Scientist: What surface of the target does this nanobody cover?

Colleague: The target is an HPr-type phosphotransferase protein from Gemmiger. The binder covers a helix bearing aromatic side chains, a neighbouring face of beta strands, and acidic loop residues at the edge. All structures and outcomes here are computed predictions, not measurements.

Scientist: The target sequence is: MVAHLLTASRAPGSTLDTGAEDAADCVRLFWRSFIMVKQVKVSNFTEVKGIVSAAAKCYNDVGVHDMKGSIADAKSILGMMSLDYSHPVKIVCEDERDLNSVVNAIKQ

The starting nanobody is: DVQLQESGGGLVQAGGSLRLSCAASGSVSSFYAMGWWRQAPGKEREFVARIFLGSSTKLADSVKGRFTISIDSAENTLALQMNRLKPEDTAVYYCFAVTEDEYWGQGTQVTVSS

This is the structural model for those sequences.
Amino acid sequence: MVAHLLTASRAPGSTLDTGAEDAADCVRLFWRSFIMVKQVKVSNFTEVKGIVSAAAKCYNDVGVHDMKGSIADAKSILGMMSLDYSHPVKIVCEDERDLNSVVNAIKQ
Amino acid sequence: DVQLQESGGGLVQAGGSLRLSCAASGSVSSFYAMGWWRQAPGKEREFVARIFLGSSTKLADSVKGRFTISIDSAENTLALQMNRLKPEDTAVYYCFAVTEDEYWGQGTQVTVSS
């Protein structure tokens, strides 16, 4: 109980933890929930399709959040096509396996 | 910086209904998740419900079938519809929202009389 509060007072007010470079460094954004975020650069439509395909195999929902504040369901190609890819986007998951699967689908 | 403000709490008879609202200073569609936790007197905070990516919902087993969580895009609010209320639902209800940071409201009291 108290440990969650003490941990929260040191972590939750910062976005620096979401800047971790590899998928194993995914951070928890919610002290009772495991929401994990990884920033990635999506460079072409093949990578967009790769994200959708990987997300479709995930047990849980996967989100993608662009710099303009739009969020899409990563399982929906139509939703994903509405995002702005001129800047890095954020993959948002509730399960580390799902996050790793989607991030690995983007690698060149 | 996001600010959250709950409303709609109050006193209600068992079997009654209440609708809680949570207004956000930013667009509710821009959060990864929004939801509700509650804390009853002498108990730890417990999860009630959350909505992920504006559409995917989860509810605690104790409220399934009685509570519904939703986003009201027109009013830019998160809502919790609470039906068939029981005395054990008496608690302070806290709104939360998640981006890279976590945001919490101040809480609204719900009291269910028998």
């Amino acid at each position: 109980m108290v440990a969650h509060l003490l941990t929260a007072s040191r972590a939750p007010g910062s976005t620096l933890d979401t800047g971790a470079e590899d998928a194993a460094d995914c951070v928890r954004l919610f002290w009772r929930s495991f929401i994990m975020v990884k920033q990635v650069k999506v460079s072409n439509f093949t990578e967009v399709k790769g994200i959708v395909s990987a997300a479709a195999k995930c047990y849980n929902d996967v989100g993608v959040h662009d710099m303009k504040g739009s969020i899409a369901d990563a399982k929906s190609i139509l939703g994903m096509m509405s995002l702005d890819y001129s800047h890095p986007v954020k993959i948002v998951c509730e399960d580390e396996r799902d996050l790793n699967s989607v991030v690995n689908a983007i690698k060149q | 910086d996001v600010q959250l403000q709950e409303s709609g709490g109050g006193l209600v008879q068992a079997g009654g209904s209440l609708r809680l609202s949570c207004a956000a200073s930013g667009s509710v569609s821009s959060f990864y998740a929004m939801g509700w936790w509650r804390q009853a007197p002498g108990k730890e905070r417990e999860f009630v419900a959350r909505i992920f990516l504006g559409s995917s919902t989860k509810l605690a087993d104790s409220v399934k079938g009685r509570f519904t969580i939703s986003i009201d895009s027109a009013e830019n609010t998160l809502a919790l519809q609470m039906n068939r209320l029981k005395p054990e639902d008496t608690a302070v209800y806290y709104c939360f929202a998640v981006t890279e940071d976590e945001y919490w409201g101040q809480g609204t009291q719900v009291t269910v009389s028998s």

Numbering runs sequentially along each chain, without an antibody scheme. Each design is compared with the reference, meaning the best so far.

The first design has two replacements, S to K at position 56 in CDR2 and V to I at position 98 in CDR3. S56 hydrogen-bonds to target D61, and V98 rests on target I35. Does affinity go up or down?

Colleague: Up, in the prediction, so both enter the reference. The binder shifts, with K56 lying against D61 and forming a salt bridge to target D73, while I98 stays on I35. Either the charge pairing or the extra hydrophobic bulk could be responsible.

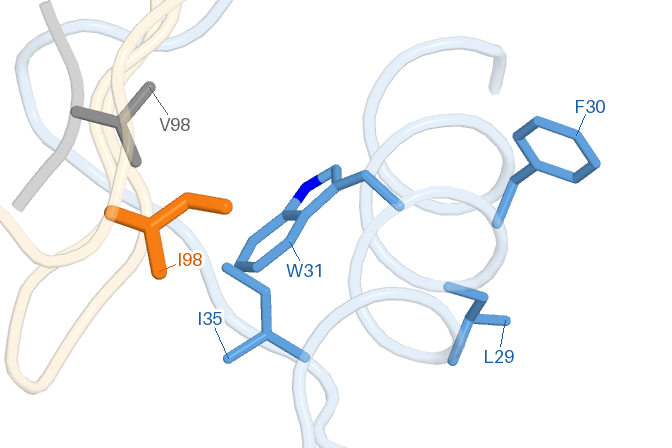
V to I at position 98 near target L29, F30, W31 and I35, with the old side chain gray, the new one orange and target residues blue. Here and below, any dashes link polar atoms that lie close in one sampled model; the text goes by what most predictions agree on, which may be fewer bonds.

Scientist: In CDR2, R50 forms a salt bridge with target E94. Is R to S at position 50 stronger or weaker than the reference?

Colleague: Far weaker, as modelled, and no reliable bound arrangement emerges. Serine is probably too short to reach E94 or fill the space arginine leaves.

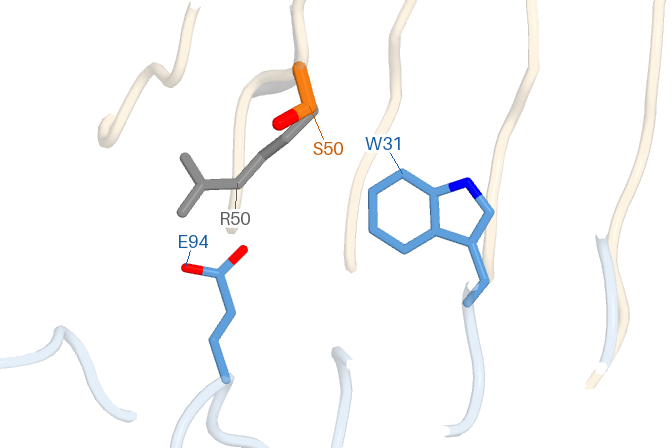
R to S at position 50, with target W31 and E94.

Scientist: Y32 in CDR1 lies on the target's strands at V37, H65 and V92. What's the outcome of Y to N at position 32?

Colleague: A large reduction in predicted binding, with no dependable placement of the binder. A small polar amide presumably cannot cover those valines as an aromatic ring does.

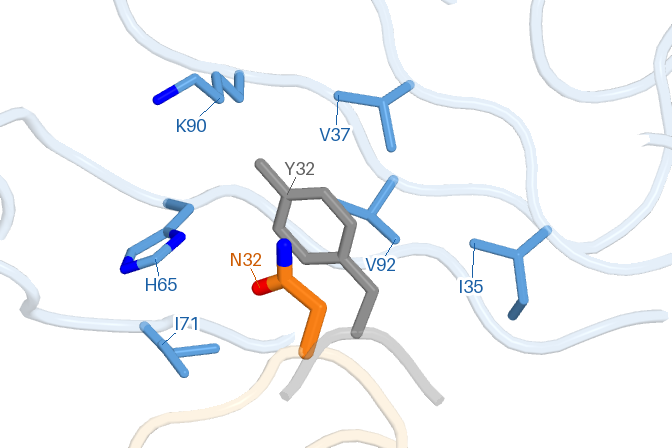
Y to N at position 32, with target I35, V37, H65 and V92.

Scientist: E100 in CDR3 pairs with target K90. What's the likely effect of E to D at position 100?

Colleague: Likely a gain in binding, and we keep it. D100 retains the salt bridge, while the binder moves and its W37 leaves target F30. A shorter acid may hold the pairing with less flexibility, though the contacts don't establish that.

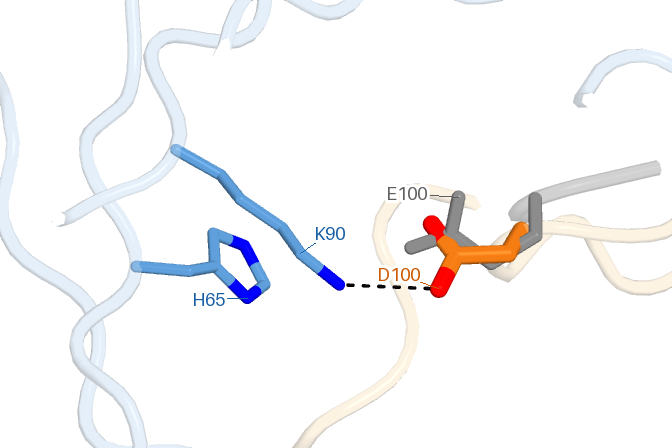
E to D at position 100, with target H65 and K90.

Scientist: Binder Y32 now contacts target I35, V37, H65 and V92. Does Y to W at position 32 push affinity up or down?

Colleague: The prediction says up, and W32 joins the reference. After some repositioning, it covers I35, V37 and V92 and hydrogen-bonds to H65. Given the asparagine result, this patch seems to favor a broad ring, and indole also offers a hydrogen-bond donor.

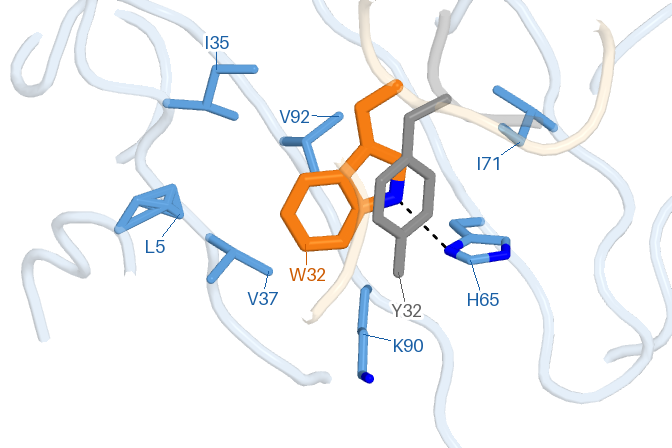
Y to W at position 32, with target I35, V37, H65 and V92.

Scientist: E102 in CDR3 only grazes target L6, S9 and W31. Is E to W at position 102 stronger or weaker?

Colleague: Predicted to be weaker. W102 settles against target A11, V27, R28 and W31, but the binder shifts, pulling its W37 off target R32 and its W104 off target W31. The new packing may cost more elsewhere than it gains.

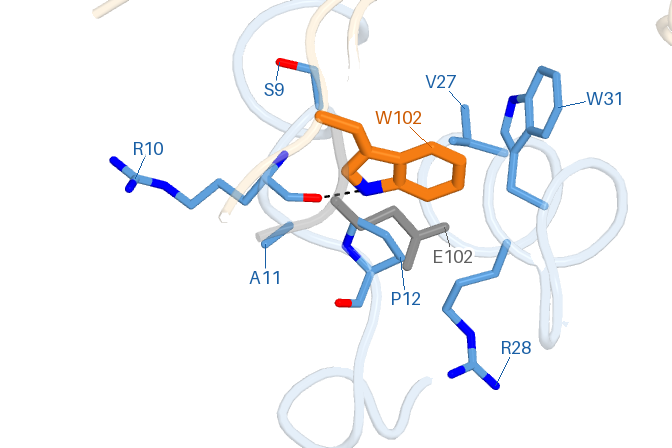
E to W at position 102, with target A11, V27, R28 and W31.

Scientist: Binder S30 in CDR1 skims target H65, G69 and I71, and binder I98 sits on I35. What comes of S to N at position 30 together with I to N at position 98?

Colleague: A reduction in computed binding. Both asparagines keep the same neighbours, though binder W37 loses target R32 as the complex rearranges. Putting an amide against hydrophobic I35 is a plausible cost, but this design cannot separate the replacements.

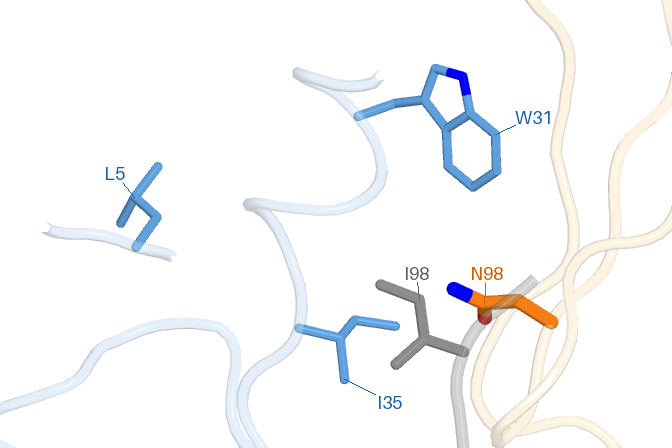
I to N at position 98, with target L5, W31 and I35.

Scientist: F52 in CDR2 nestles against target I35, D61, V92 and E94. What should we expect from F to W at position 52?

Colleague: Likely a loss in binding. W52 keeps those neighbours and adds target C93, but the binder changes position. The larger ring may fit this space less comfortably despite touching more.

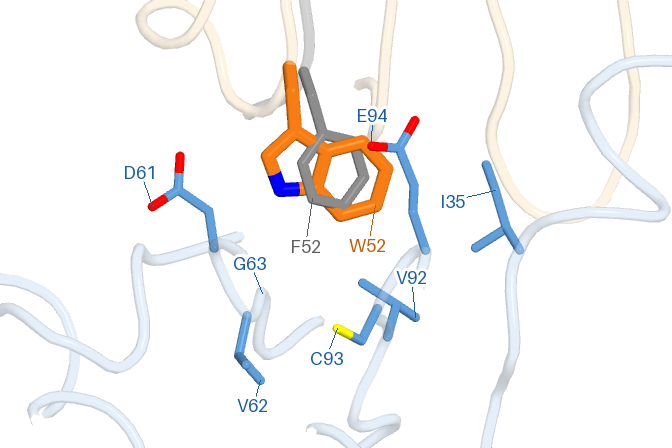
F to W at position 52, with target I35, D61, V92, C93 and E94.

Scientist: F31 in CDR1 just brushes target I71. Does F to L at position 31 move affinity up or down?

Colleague: Down, in the model. L31 is equally peripheral. The binder shifts so that its F47 meets target F34 and its W37 leaves target R32. The local contacts don't explain the loss; perhaps phenylalanine supports the loop's shape.

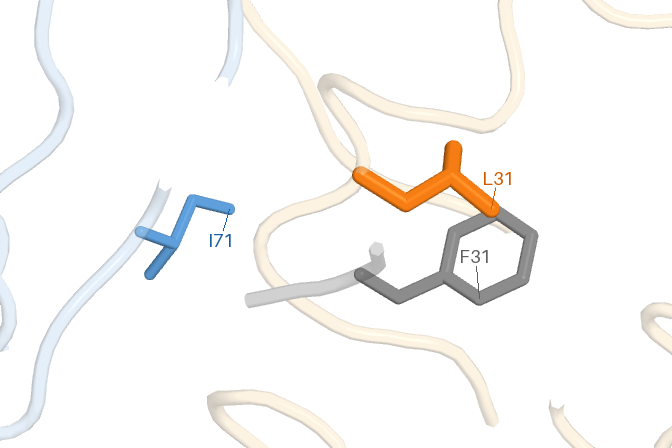
F to L at position 31, with target I71.

Scientist: Binder F52 is still against target I35, D61, V92 and E94. Is F to G at position 52 stronger or weaker?

Colleague: Much weaker by prediction, with no convincing complex. Glycine probably leaves a cavity and loosens the loop. Since tryptophan also fares worse, phenylalanine looks well matched in size.

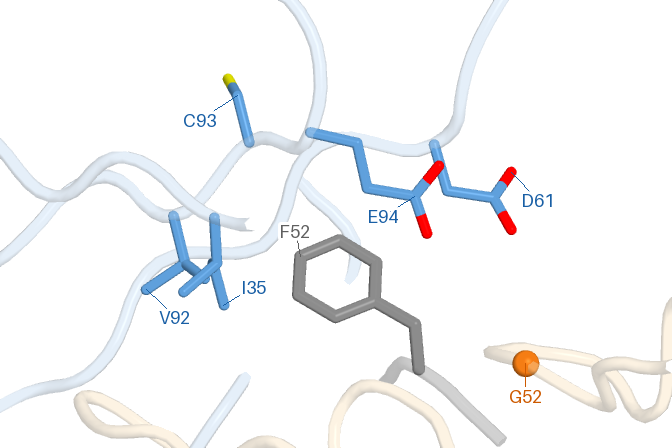
F to G at position 52, with target I35, D61, V92 and E94.

Scientist: F96 in CDR3 makes only glancing contact with target W31. What's the outcome of F to S at position 96?

Colleague: A predicted improvement, which we carry forward. S96 sits against W31 and hydrogen-bonds to it, and binder A33 now reaches that ring too. In the move, binder W37, I98 and W104 lose target R32, I35 and W31, respectively. The smaller side chain seems to make room for the target's tryptophan.

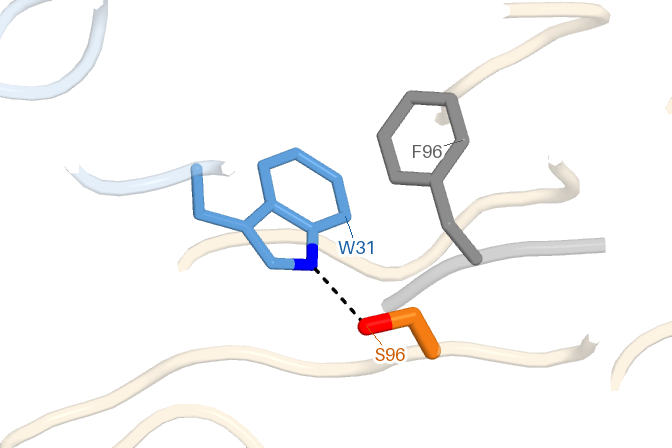
F to S at position 96, with target W31.

Scientist: Binder R50 now leans on target W31 while keeping its salt bridge to E94. What's the likely effect of R to H at position 50?

Colleague: Likely a gain, so H50 enters the reference. It contacts target W31 and F34 and hydrogen-bonds to E94. As the binder resettles, its R45 reaches target F30, F52 reaches C93, and L53 reaches D61, which K56 leaves. Apparently the salt bridge is dispensable if the side chain can both pack and reach E94, which serine probably cannot.

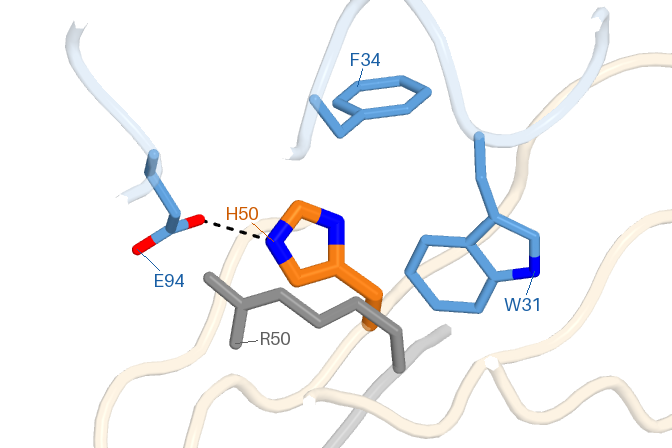
R to H at position 50, with target W31, F34 and E94.

Scientist: Binder S30 now skims only target I71. Does S to N at position 30, on its own, send affinity up or down?

Colleague: Neither, it seems, in the prediction, so S30 stays. The binder moves, but N30 merely grazes target G69 and I71. That points to position 98 as the cost in the earlier pair, although the reference has changed since.

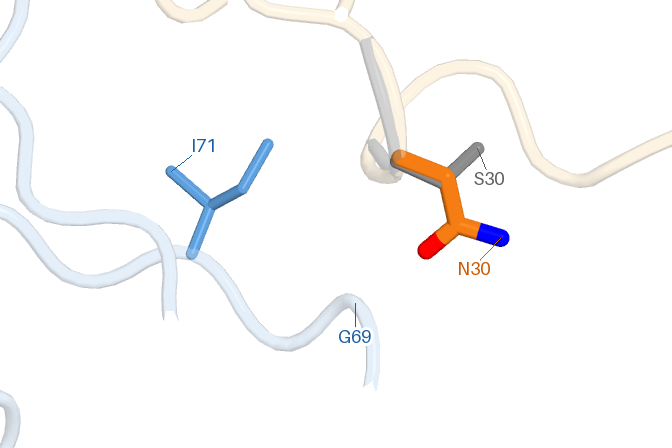
S to N at position 30, with target G69 and I71 and the old binder laid onto the new pose.

Scientist: Binder S96 touches and hydrogen-bonds to target W31. With H50 present, is S to F at position 96 stronger or weaker?

Colleague: Weaker, as computed. F96 lands on target F30 instead, and the displaced binder loses the contacts of its A33, W37 and R45 with target W31, F34 and F30, respectively. This supports the idea that W31 needs room here.

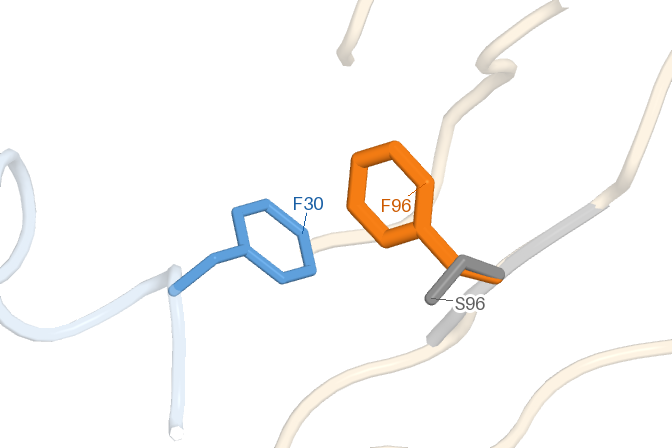
S to F at position 96, with target F30 and the old binder laid onto the new pose.

Scientist: L53 in CDR2 lies along target D61, V62 and G63. What results from L to Q at position 53?

Colleague: A reduction in predicted binding. Q53 gives up that packing for a hydrogen bond to target H65, which probably doesn't repay the lost nonpolar cover.

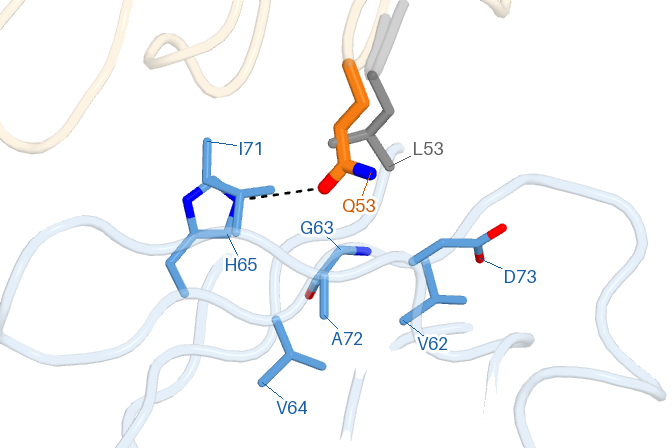
L to Q at position 53, with target V62, G63 and H65.

Scientist: Binder S30 is loosely beside target I71, and binder E102 now rests on target R28 and W31. What's expected from S to K at position 30 with E to V at position 102?

Colleague: Likely a loss. K30 hardly meets G69 and I71, while V102 keeps W31 but loses R28. Removing an acid beside that arginine may matter, but neither replacement is isolated.

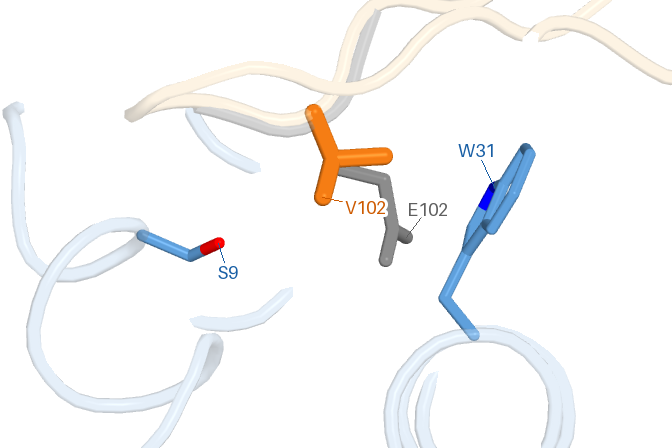
E to V at position 102, with target S9 and W31 and the old binder laid onto the new pose.

Scientist: S55 in CDR2 hydrogen-bonds to target D61. Does S to K at position 55 take affinity up or down?

Colleague: Neither direction, by prediction, and the reference stands. K55 forms a salt bridge with target D73 instead, so one polar interaction seems to offset the other.

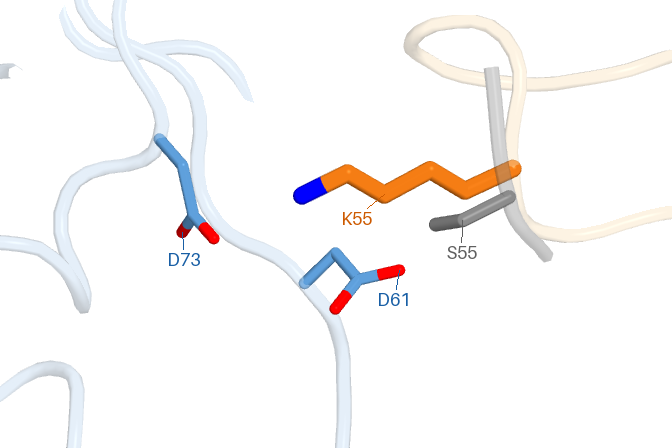
S to K at position 55, with target D61 and D73.

Scientist: Binder K56 now hydrogen-bonds to target N60. Binder D100 pairs with target K90 and has a backbone hydrogen bond with R28. Is K to L at position 56 plus D to N at position 100 stronger or weaker?

Colleague: Modelled as weaker. L56 only brushes target N60, D61 and E94. N100 has a hydrogen bond to K90 in place of the salt bridge and loses the R28 bond. Binder H50 gains packing against E94, but the polar losses at either position, or both, probably outweigh it.

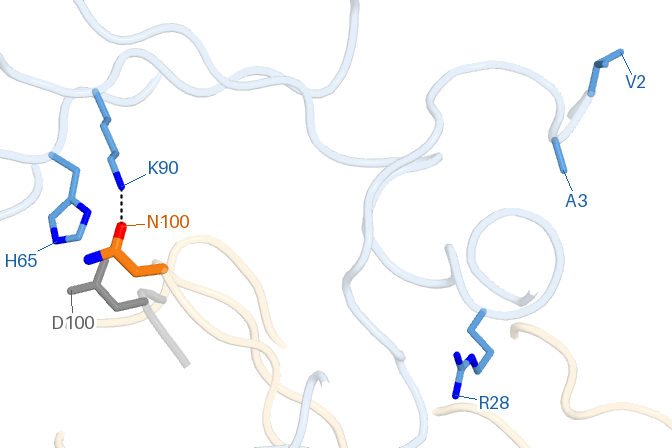
D to N at position 100, with target R28, H65 and K90.

Scientist: S29 in CDR1 scarcely reaches target I71. What's the outcome of S to L at position 29?

Colleague: No meaningful shift in predicted binding, so S29 stays. L29 remains at the fringe, probably too far out to matter. The binder adjusts, bringing its L53 onto target I71 and moving its E102 from target R28 to target L29.

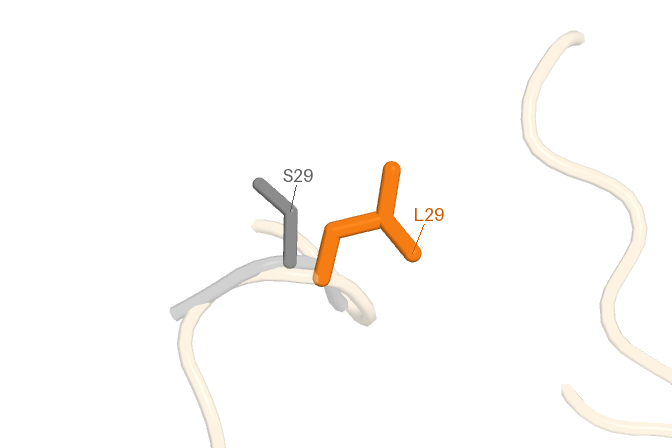
S to L at position 29, with the old binder laid onto the new pose and no target residue close enough to draw.

Scientist: Which design is best overall?

Colleague: The one carrying W32, H50, K56, S96, I98 and D100. It is predicted to bind far better than the start, with a confidently modelled interface.

Its sequence is: DVQLQESGGGLVQAGGSLRLSCAASGSVSSFWAMGWWRQAPGKEREFVAHIFLGSKTKLADSVKGRFTISIDSAENTLALQMNRLKPEDTAVYYCSAITDDEYWGQGTQVTVSS

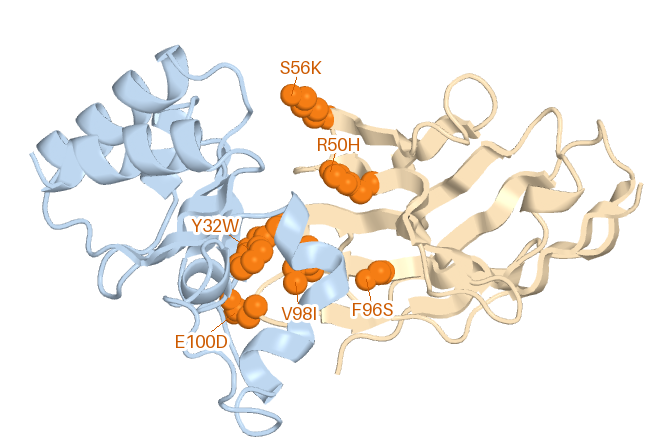
The whole final complex, with the target pale blue, the binder pale orange and side chains that differ from the start as orange spheres.

Scientist: So what does this target want from a binder?

Colleague: The predictions favor a broad aromatic at binder position 32 over target I35, V37, H65 and V92, with phenylalanine at 52 and leucine at 53 covering the adjoining surface. Against the helix, they favor serine at 96 to accommodate target W31, and histidine at 50 to touch W31 and F34 while bonding to E94. Framework W37, R45, F47 and W104 add cover around target F30 and F34.

They also favor a short acid at binder position 100 facing target K90, and keeping glutamate at 102. Lysine at 56 and isoleucine at 98 belong to the best design, though neither is tested alone. Positions 29, 30 and 55 tolerate the single replacements tried.

The predictions argue against very small side chains at 50 or 52, amides at 32 or 53, leucine at 31, and large rings at 96 or 102. Even at 52, tryptophan fares worse than phenylalanine, so the fit of a side chain appears to matter more than how much it touches.